The target is a polyketide cyclase/dehydrase/lipid transport protein from Actinomycetospora, possibly a single domain of it: MVTVVNRLDVDAAPETVFDHVADLRTEAVWNPACRRVDLLGREPLGVGSRFRGTWHGMGTADAEILAFDRPWYWRTRLRFRGVDVDIVGEVTDRERGCHLTLTLELGARGVARPLLPPAGVVLRAAGRRNMRRLAEMLTMPGV

The starting design is a 77-residue minibinder: MRRRRRRSRDYGSEAYRAAKEFIREAIEAGNDVEELLKDLKREFKEIFRANPHLSEDYIQYAENVIDYLEREYRRQQ

The site centres on a largely nonpolar helical stretch of the target, including Pro114, Pro117, Pro118, Val121 and Val122, with His56, Gly57 and Met58 alongside. The binder's first helix spans both patches, and its second lies against the prolines and valines. The loop between them reaches target Arg129, while Tyr61 of the third helix hydrogen-bonds to the backbone of target Pro114.

All structures and outcomes here are model predictions, untested by experiment. Each trial edits the best design so far, called the reference.

## Trial 1: G30N

Binder Gly30 sits in the loop after the first helix, where its backbone hydrogen-bonds to target Arg129. With G30N in place, the binder is predicted to bind far worse, and the starting design remains the reference. The variant has no reliable pose to inspect. Glycine fits tight spaces and unusual backbone angles, and this turn may need one of those abilities.

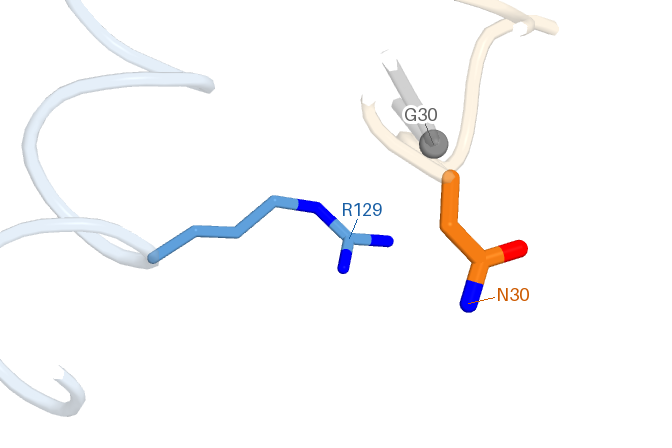
G30N laid onto the earlier pose near target Arg129, with the old residue in gray, the new side chain in orange and the target in blue. The close-ups each come from a single predicted structure, whose polar contacts are dashed; a bond that most other predictions lack is treated as absent in the text.

## Trial 2: A19Y and F22H

In the binder's first helix, Ala19 grazes target Leu115 and Pro118, while Phe22 rests against target Gly57, Met58, Ala119 and Val122. The variant with A19Y and F22H has much weaker predicted binding than the reference and is dropped. Its placement is uncertain. Tyrosine may crowd the interface, and histidine may be too polar for this patch, but their effects cannot be separated.

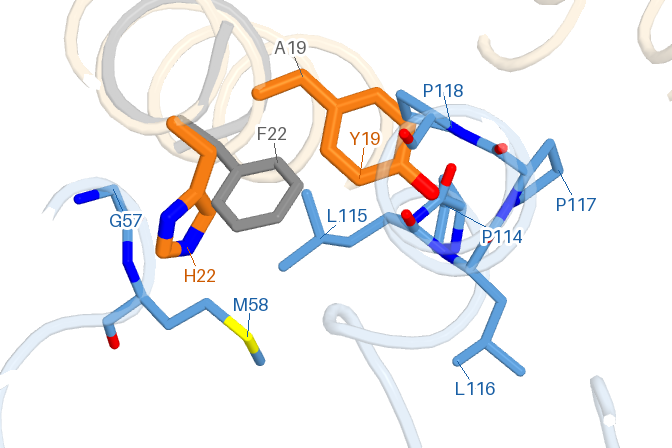
A19Y and F22H overlaid on the earlier pose, with target Gly57, Met58 and Pro114 through Pro118.

## Trial 3: A18D and F22R

A18D replaces a first-helix alanine that brushes target Leu115, and F22R replaces the ring lying against target Met58 and Val122. Computationally, this binder compares unfavorably with the reference, so neither edit stays. No dependable pose emerges. Both edits bring charge to a nonpolar surface, where shedding water is probably costly.

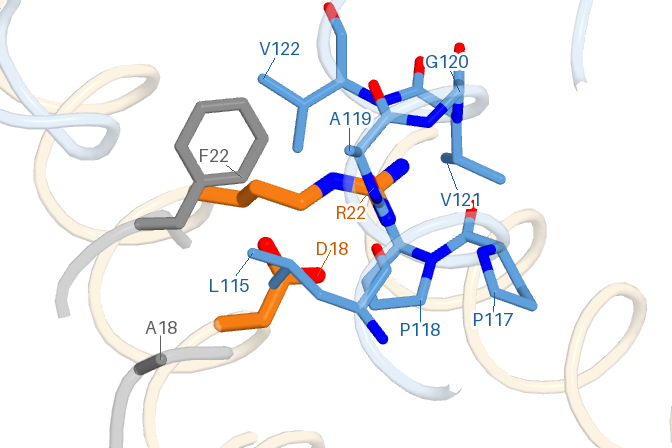
A18D and F22R superposed on the earlier pose, near target Leu115, Pro118, Ala119 and Val122.

## Trial 4: E21F and F22I

Binder Glu21 has no steady target contact, unlike its neighbour Phe22, which spans target Met58 and Val122. With E21F and F22I, the binder is expected to bind far worse, and the reference stands. The model cannot place it with confidence. Isoleucine's branching near the backbone may suit this helix poorly, or the new phenylalanine may be responsible.

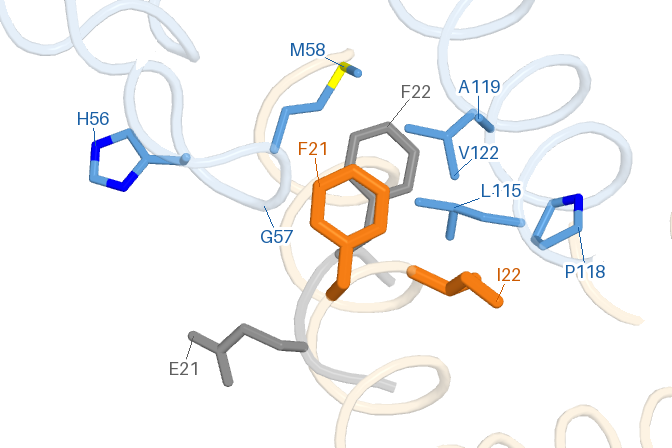
E21F and F22I laid onto the earlier pose, near target His56, Met58, Ala119 and Val122.

## Trial 5: A29L

Ala29, at the end of the binder's first helix, only just reaches target Pro32. Predicted binding of the A29L variant is far stronger, and it becomes the reference. Leu29 settles against target Pro32 and Ala33. The longer nonpolar side chain probably buries surface that alanine leaves open, while still suiting a helix.

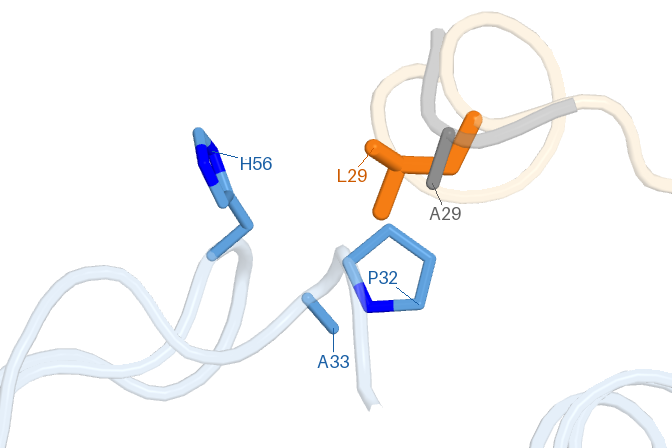
A29L with target Pro32, Ala33 and His56.

## Trial 6: N31L

In the reference, Asn31 of the binder's loop lies against target Ala126 and hydrogen-bonds to its backbone. In the computation, the N31L binder fares far worse and is set aside. It has no trustworthy pose. Leucine is similar in size but lacks the amide, so losing the hydrogen bond is a plausible cause.

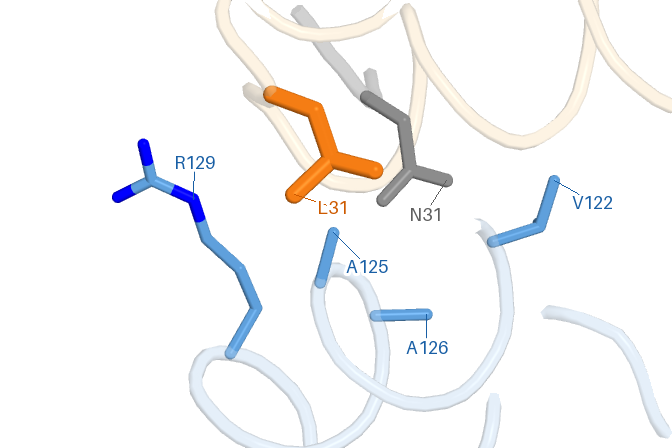
N31L with target Val122, Ala125, Ala126 and Arg129.

## Trial 7: E21R

E21R reverses the charge of binder Glu21, which makes no lasting contact with the target. With this edit, the binder is predicted to bind about as well as the reference, which is retained. Arg21 also finds no steady partner. Elsewhere, binder Asp39 gains a salt bridge to target Arg128, and binder Tyr58 loses contact with target Pro114. Position 21 seems to contribute little directly.

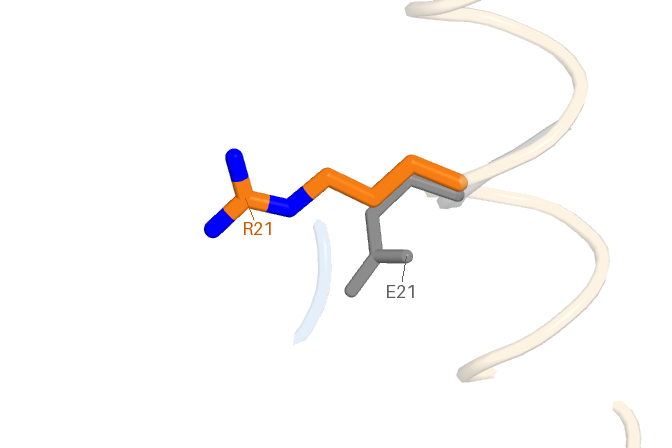
E21R, with no target residue near enough to draw.

## Trial 8: L29W

L29W enlarges the binder leucine that covers target Pro32 and Ala33. This variant's modelled binding is weaker than that of the reference, so Leu29 stays. Trp29 keeps target Pro32 but trades Ala33 for His56. Binder Asn31 gains a hydrogen bond to target Arg129, while binder Asp39 leaves target Val121. The broad, rigid ring probably fits less neatly and shifts the surrounding interface.

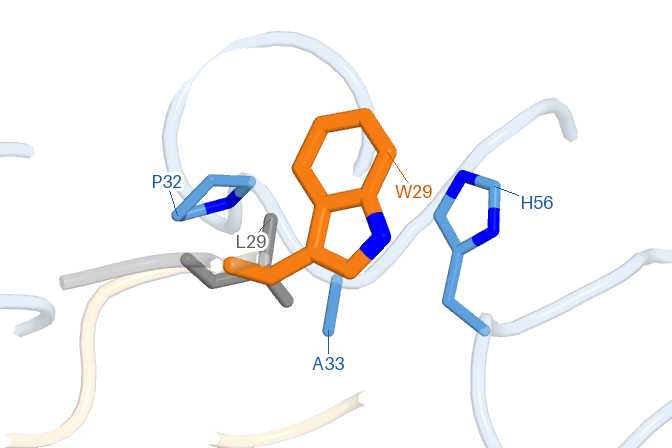
L29W with target Pro32, Ala33 and His56.

## Trial 9: N31E

N31E changes the binder's loop asparagine, which bonds to the backbone of target Ala126. Computationally, this binder falls far behind the reference and is discarded. Its pose is unresolved. Glutamate is longer, and its charged side chain cannot donate a hydrogen bond. Taken with N31L, this suggests that neither similar size nor polarity alone replaces asparagine's amide.

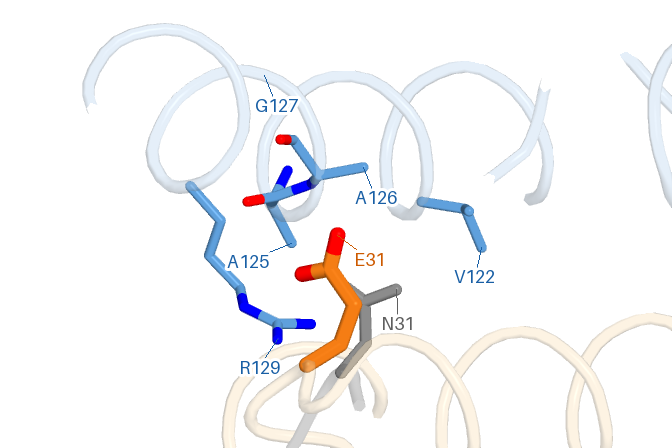
N31E overlaid on the earlier pose, near target Val122, Ala125, Ala126 and Arg129.

## Trial 10: E25Q and G30W

Glu25 of the binder's first helix leans on target His56, and the backbone of binder Gly30 bonds to target Arg129. With E25Q and G30W, binding is predicted to be far worse, and both edits are dropped. There is no convincing pose. The result fits a need for glycine in the loop, as with G30N, although removing Glu25's charge may also contribute.

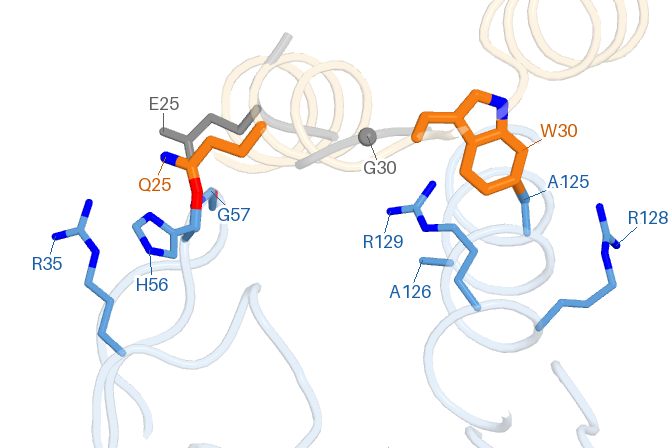
E25Q and G30W near target His56, Gly57, Arg128 and Arg129.

## Trial 11: E43Y

Glu43, in the binder's second helix, lies across target Pro117 and Val121. The E43Y variant's computed binding is far weaker, leaving the reference unchanged. Without a reliable pose, the cause is unclear. Glutamate can pack through its methylene groups while its tip stays in water, an arrangement that a bulky ring may be unable to copy.

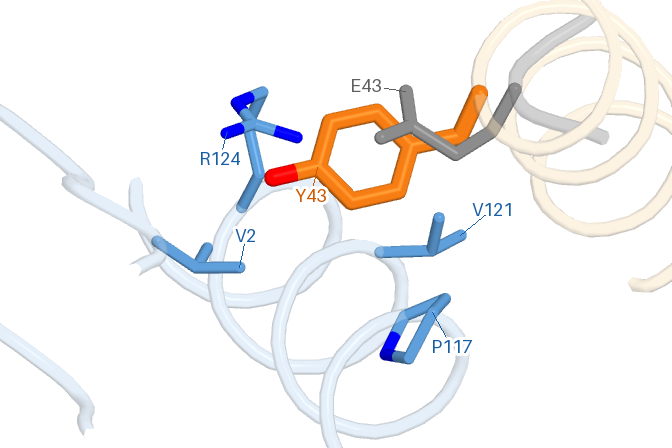
E43Y with target Val2, Pro117, Val121 and Arg124.

## Trial 12: E28R

Glu28, late in the binder's first helix, has no persistent contact with the target. In the model, the binder carrying E28R binds more favorably and becomes the reference. Arg28 brushes target His56, and binder Tyr11 picks up contact with target Val111. These small changes do not clearly explain the gain, though relieving repulsion with nearby binder glutamates might help.

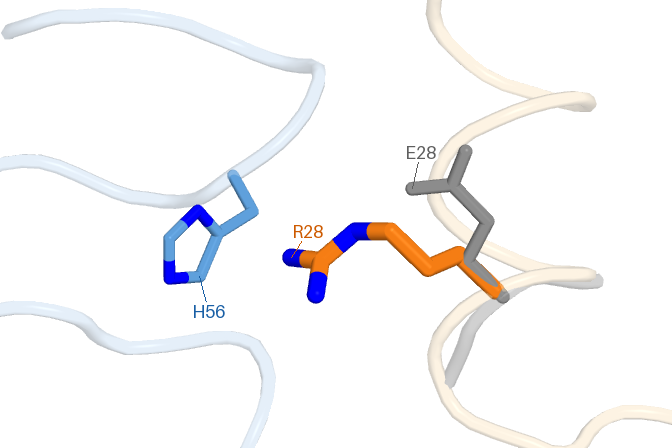
E28R with target His56.

## Trial 13: R7Y

Arg7 lies near the binder's amino terminus, without a steady target partner. With R7Y in place, predicted binding is about the same, and the edit is not kept. Tyr7 likewise stays off the target, which probably explains why such different chemistry matters so little.

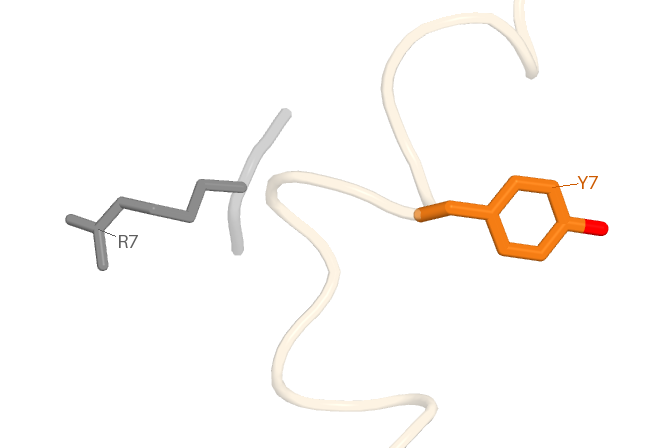
R7Y with the old binder laid onto the new pose and no target residue close enough to draw.

## Trial 14: E21R

E21R is now made on the reference containing Arg28, where binder Glu21 lightly touches target Gly57. The variant's expected binding is on par with that of the reference, so Glu21 remains. Arg21 makes the same glancing contact, while binder Tyr11 loses its contact with target Pro114. Either charge appears acceptable at this edge of the interface.

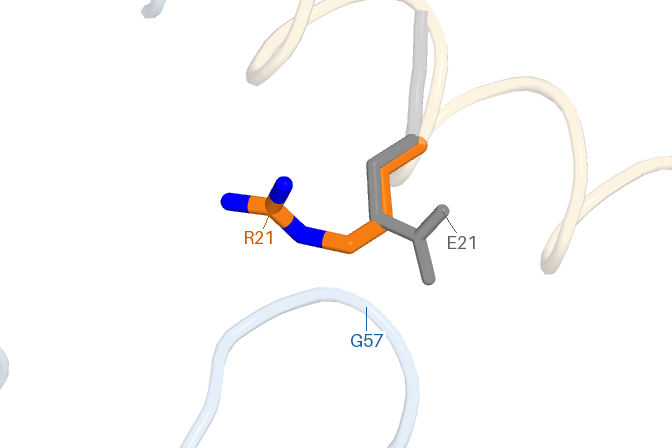
E21R with target Gly57.

## Trial 15: E14P and L40M

Glu14 of the binder's first helix skims target Val111, and Leu40 of its second presses against target Pro118 and Val121. Computationally, the binder with E14P and L40M does far worse, and the pair is rejected. No pose is well defined. Proline lacks the backbone hydrogen that a helix uses for bonding, making it a suspect, but this trial alone cannot assign blame.

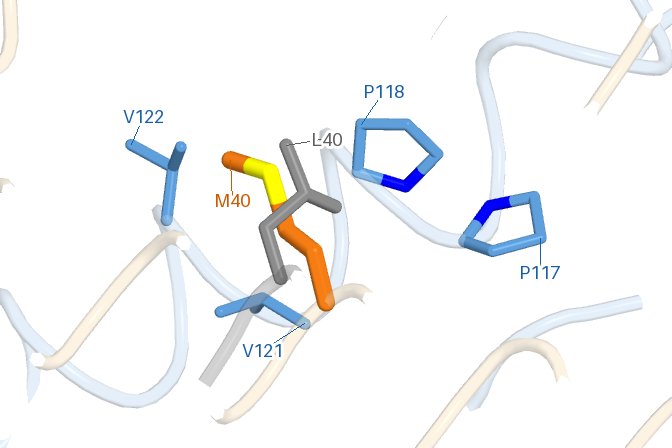
L40M with target Pro117, Pro118, Val121 and Val122.

## Trial 16: L40M and N64S

L40M again replaces the leucine on target Pro118 and Val121, while N64S changes a third-helix binder residue with no steady target contact. With these edits, the binder is predicted to bind better, and both enter the reference.

Met40 keeps leucine's partners. Binder Asp39 gains a salt bridge to target Arg128, and binder Phe44 now meets target Pro118. The bond from binder Gly30 to target Arg129 disappears, suggesting that glycine matters more for its shape than for that bond. Flexible methionine may let the second helix settle differently, but neither edit is tested alone. The result also points toward proline as the problem in trial 15.

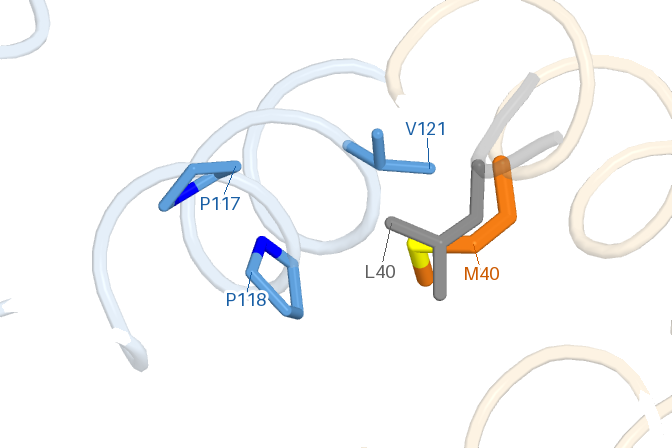
L40M with target Pro117, Pro118 and Val121.

## Trial 17: F22L

Binder Phe22 now contacts target Gly57, Met58, Ala119, Val122 and Leu123. Predicted binding of the F22L variant is comparable to that of the reference, and Phe22 is kept. Leu22 retains target Met58, Ala119 and Val122. Elsewhere, binder Tyr11 loses target Pro114, and binder Asp39 loses its bridge to target Arg128. A suitably shaped nonpolar side chain seems sufficient here, even without a ring.

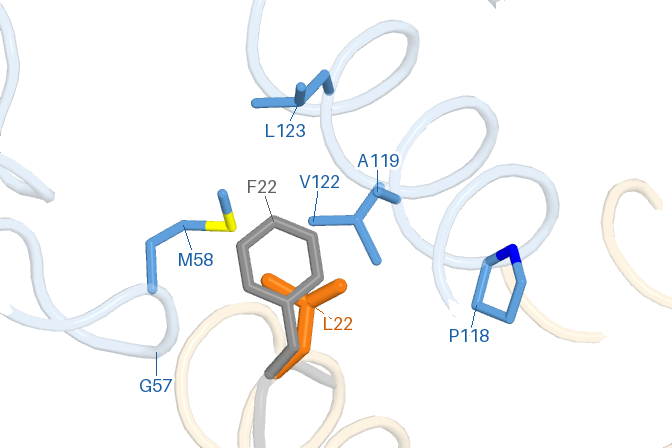
F22L with target Gly57, Met58, Pro118, Ala119, Val122 and Leu123.

## The resulting design

The best design comes from trial 16 and carries E28R, A29L, L40M and N64S. It is predicted to bind far better than the start, with a confidently modelled interface.

Its sequence is: MRRRRRRSRDYGSEAYRAAKEFIREAIRLGNDVEELLKDMKREFKEIFRANPHLSEDYIQYAESVIDYLEREYRRQQ

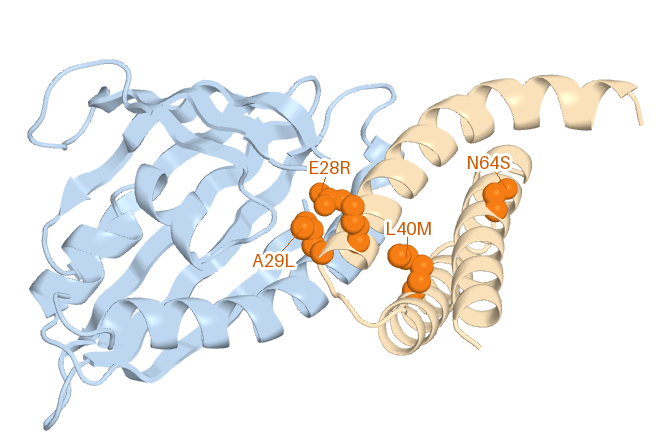
The final complex, with the target in pale blue, the binder in pale orange and the side chains changed from the start as orange spheres.

## What this target wants

The predictions favor a nonpolar binder face along the target's prolines and valines. Binder position 22 takes phenylalanine or leucine against target Met58, Ala119 and Val122. Binder Leu36, Met40, Phe44 and Ile47 together cover target Pro117, Pro118, Val121 and Val122, although methionine's benefit is seen only alongside Ser64. The largest gain comes from leucine at binder position 29, which suits target Pro32 and Ala33 better than alanine or tryptophan does.

Polar contacts border this face. Binder Asn31 and Tyr61 bond to the target backbone at Ala126 and Pro114, respectively, and binder Glu35 and Asp39 pair with target Arg128. Arginine is favored over glutamate at binder position 28, while positions 7 and 21 tolerate the single edits tried.

The predictions argue against replacing binder Gly30 or Asn31, or exchanging Glu43 for tyrosine. Less certainly, because the edits come in pairs, they also disfavor charge at binder positions 18 and 22, bulk at position 19, and proline within the first helix.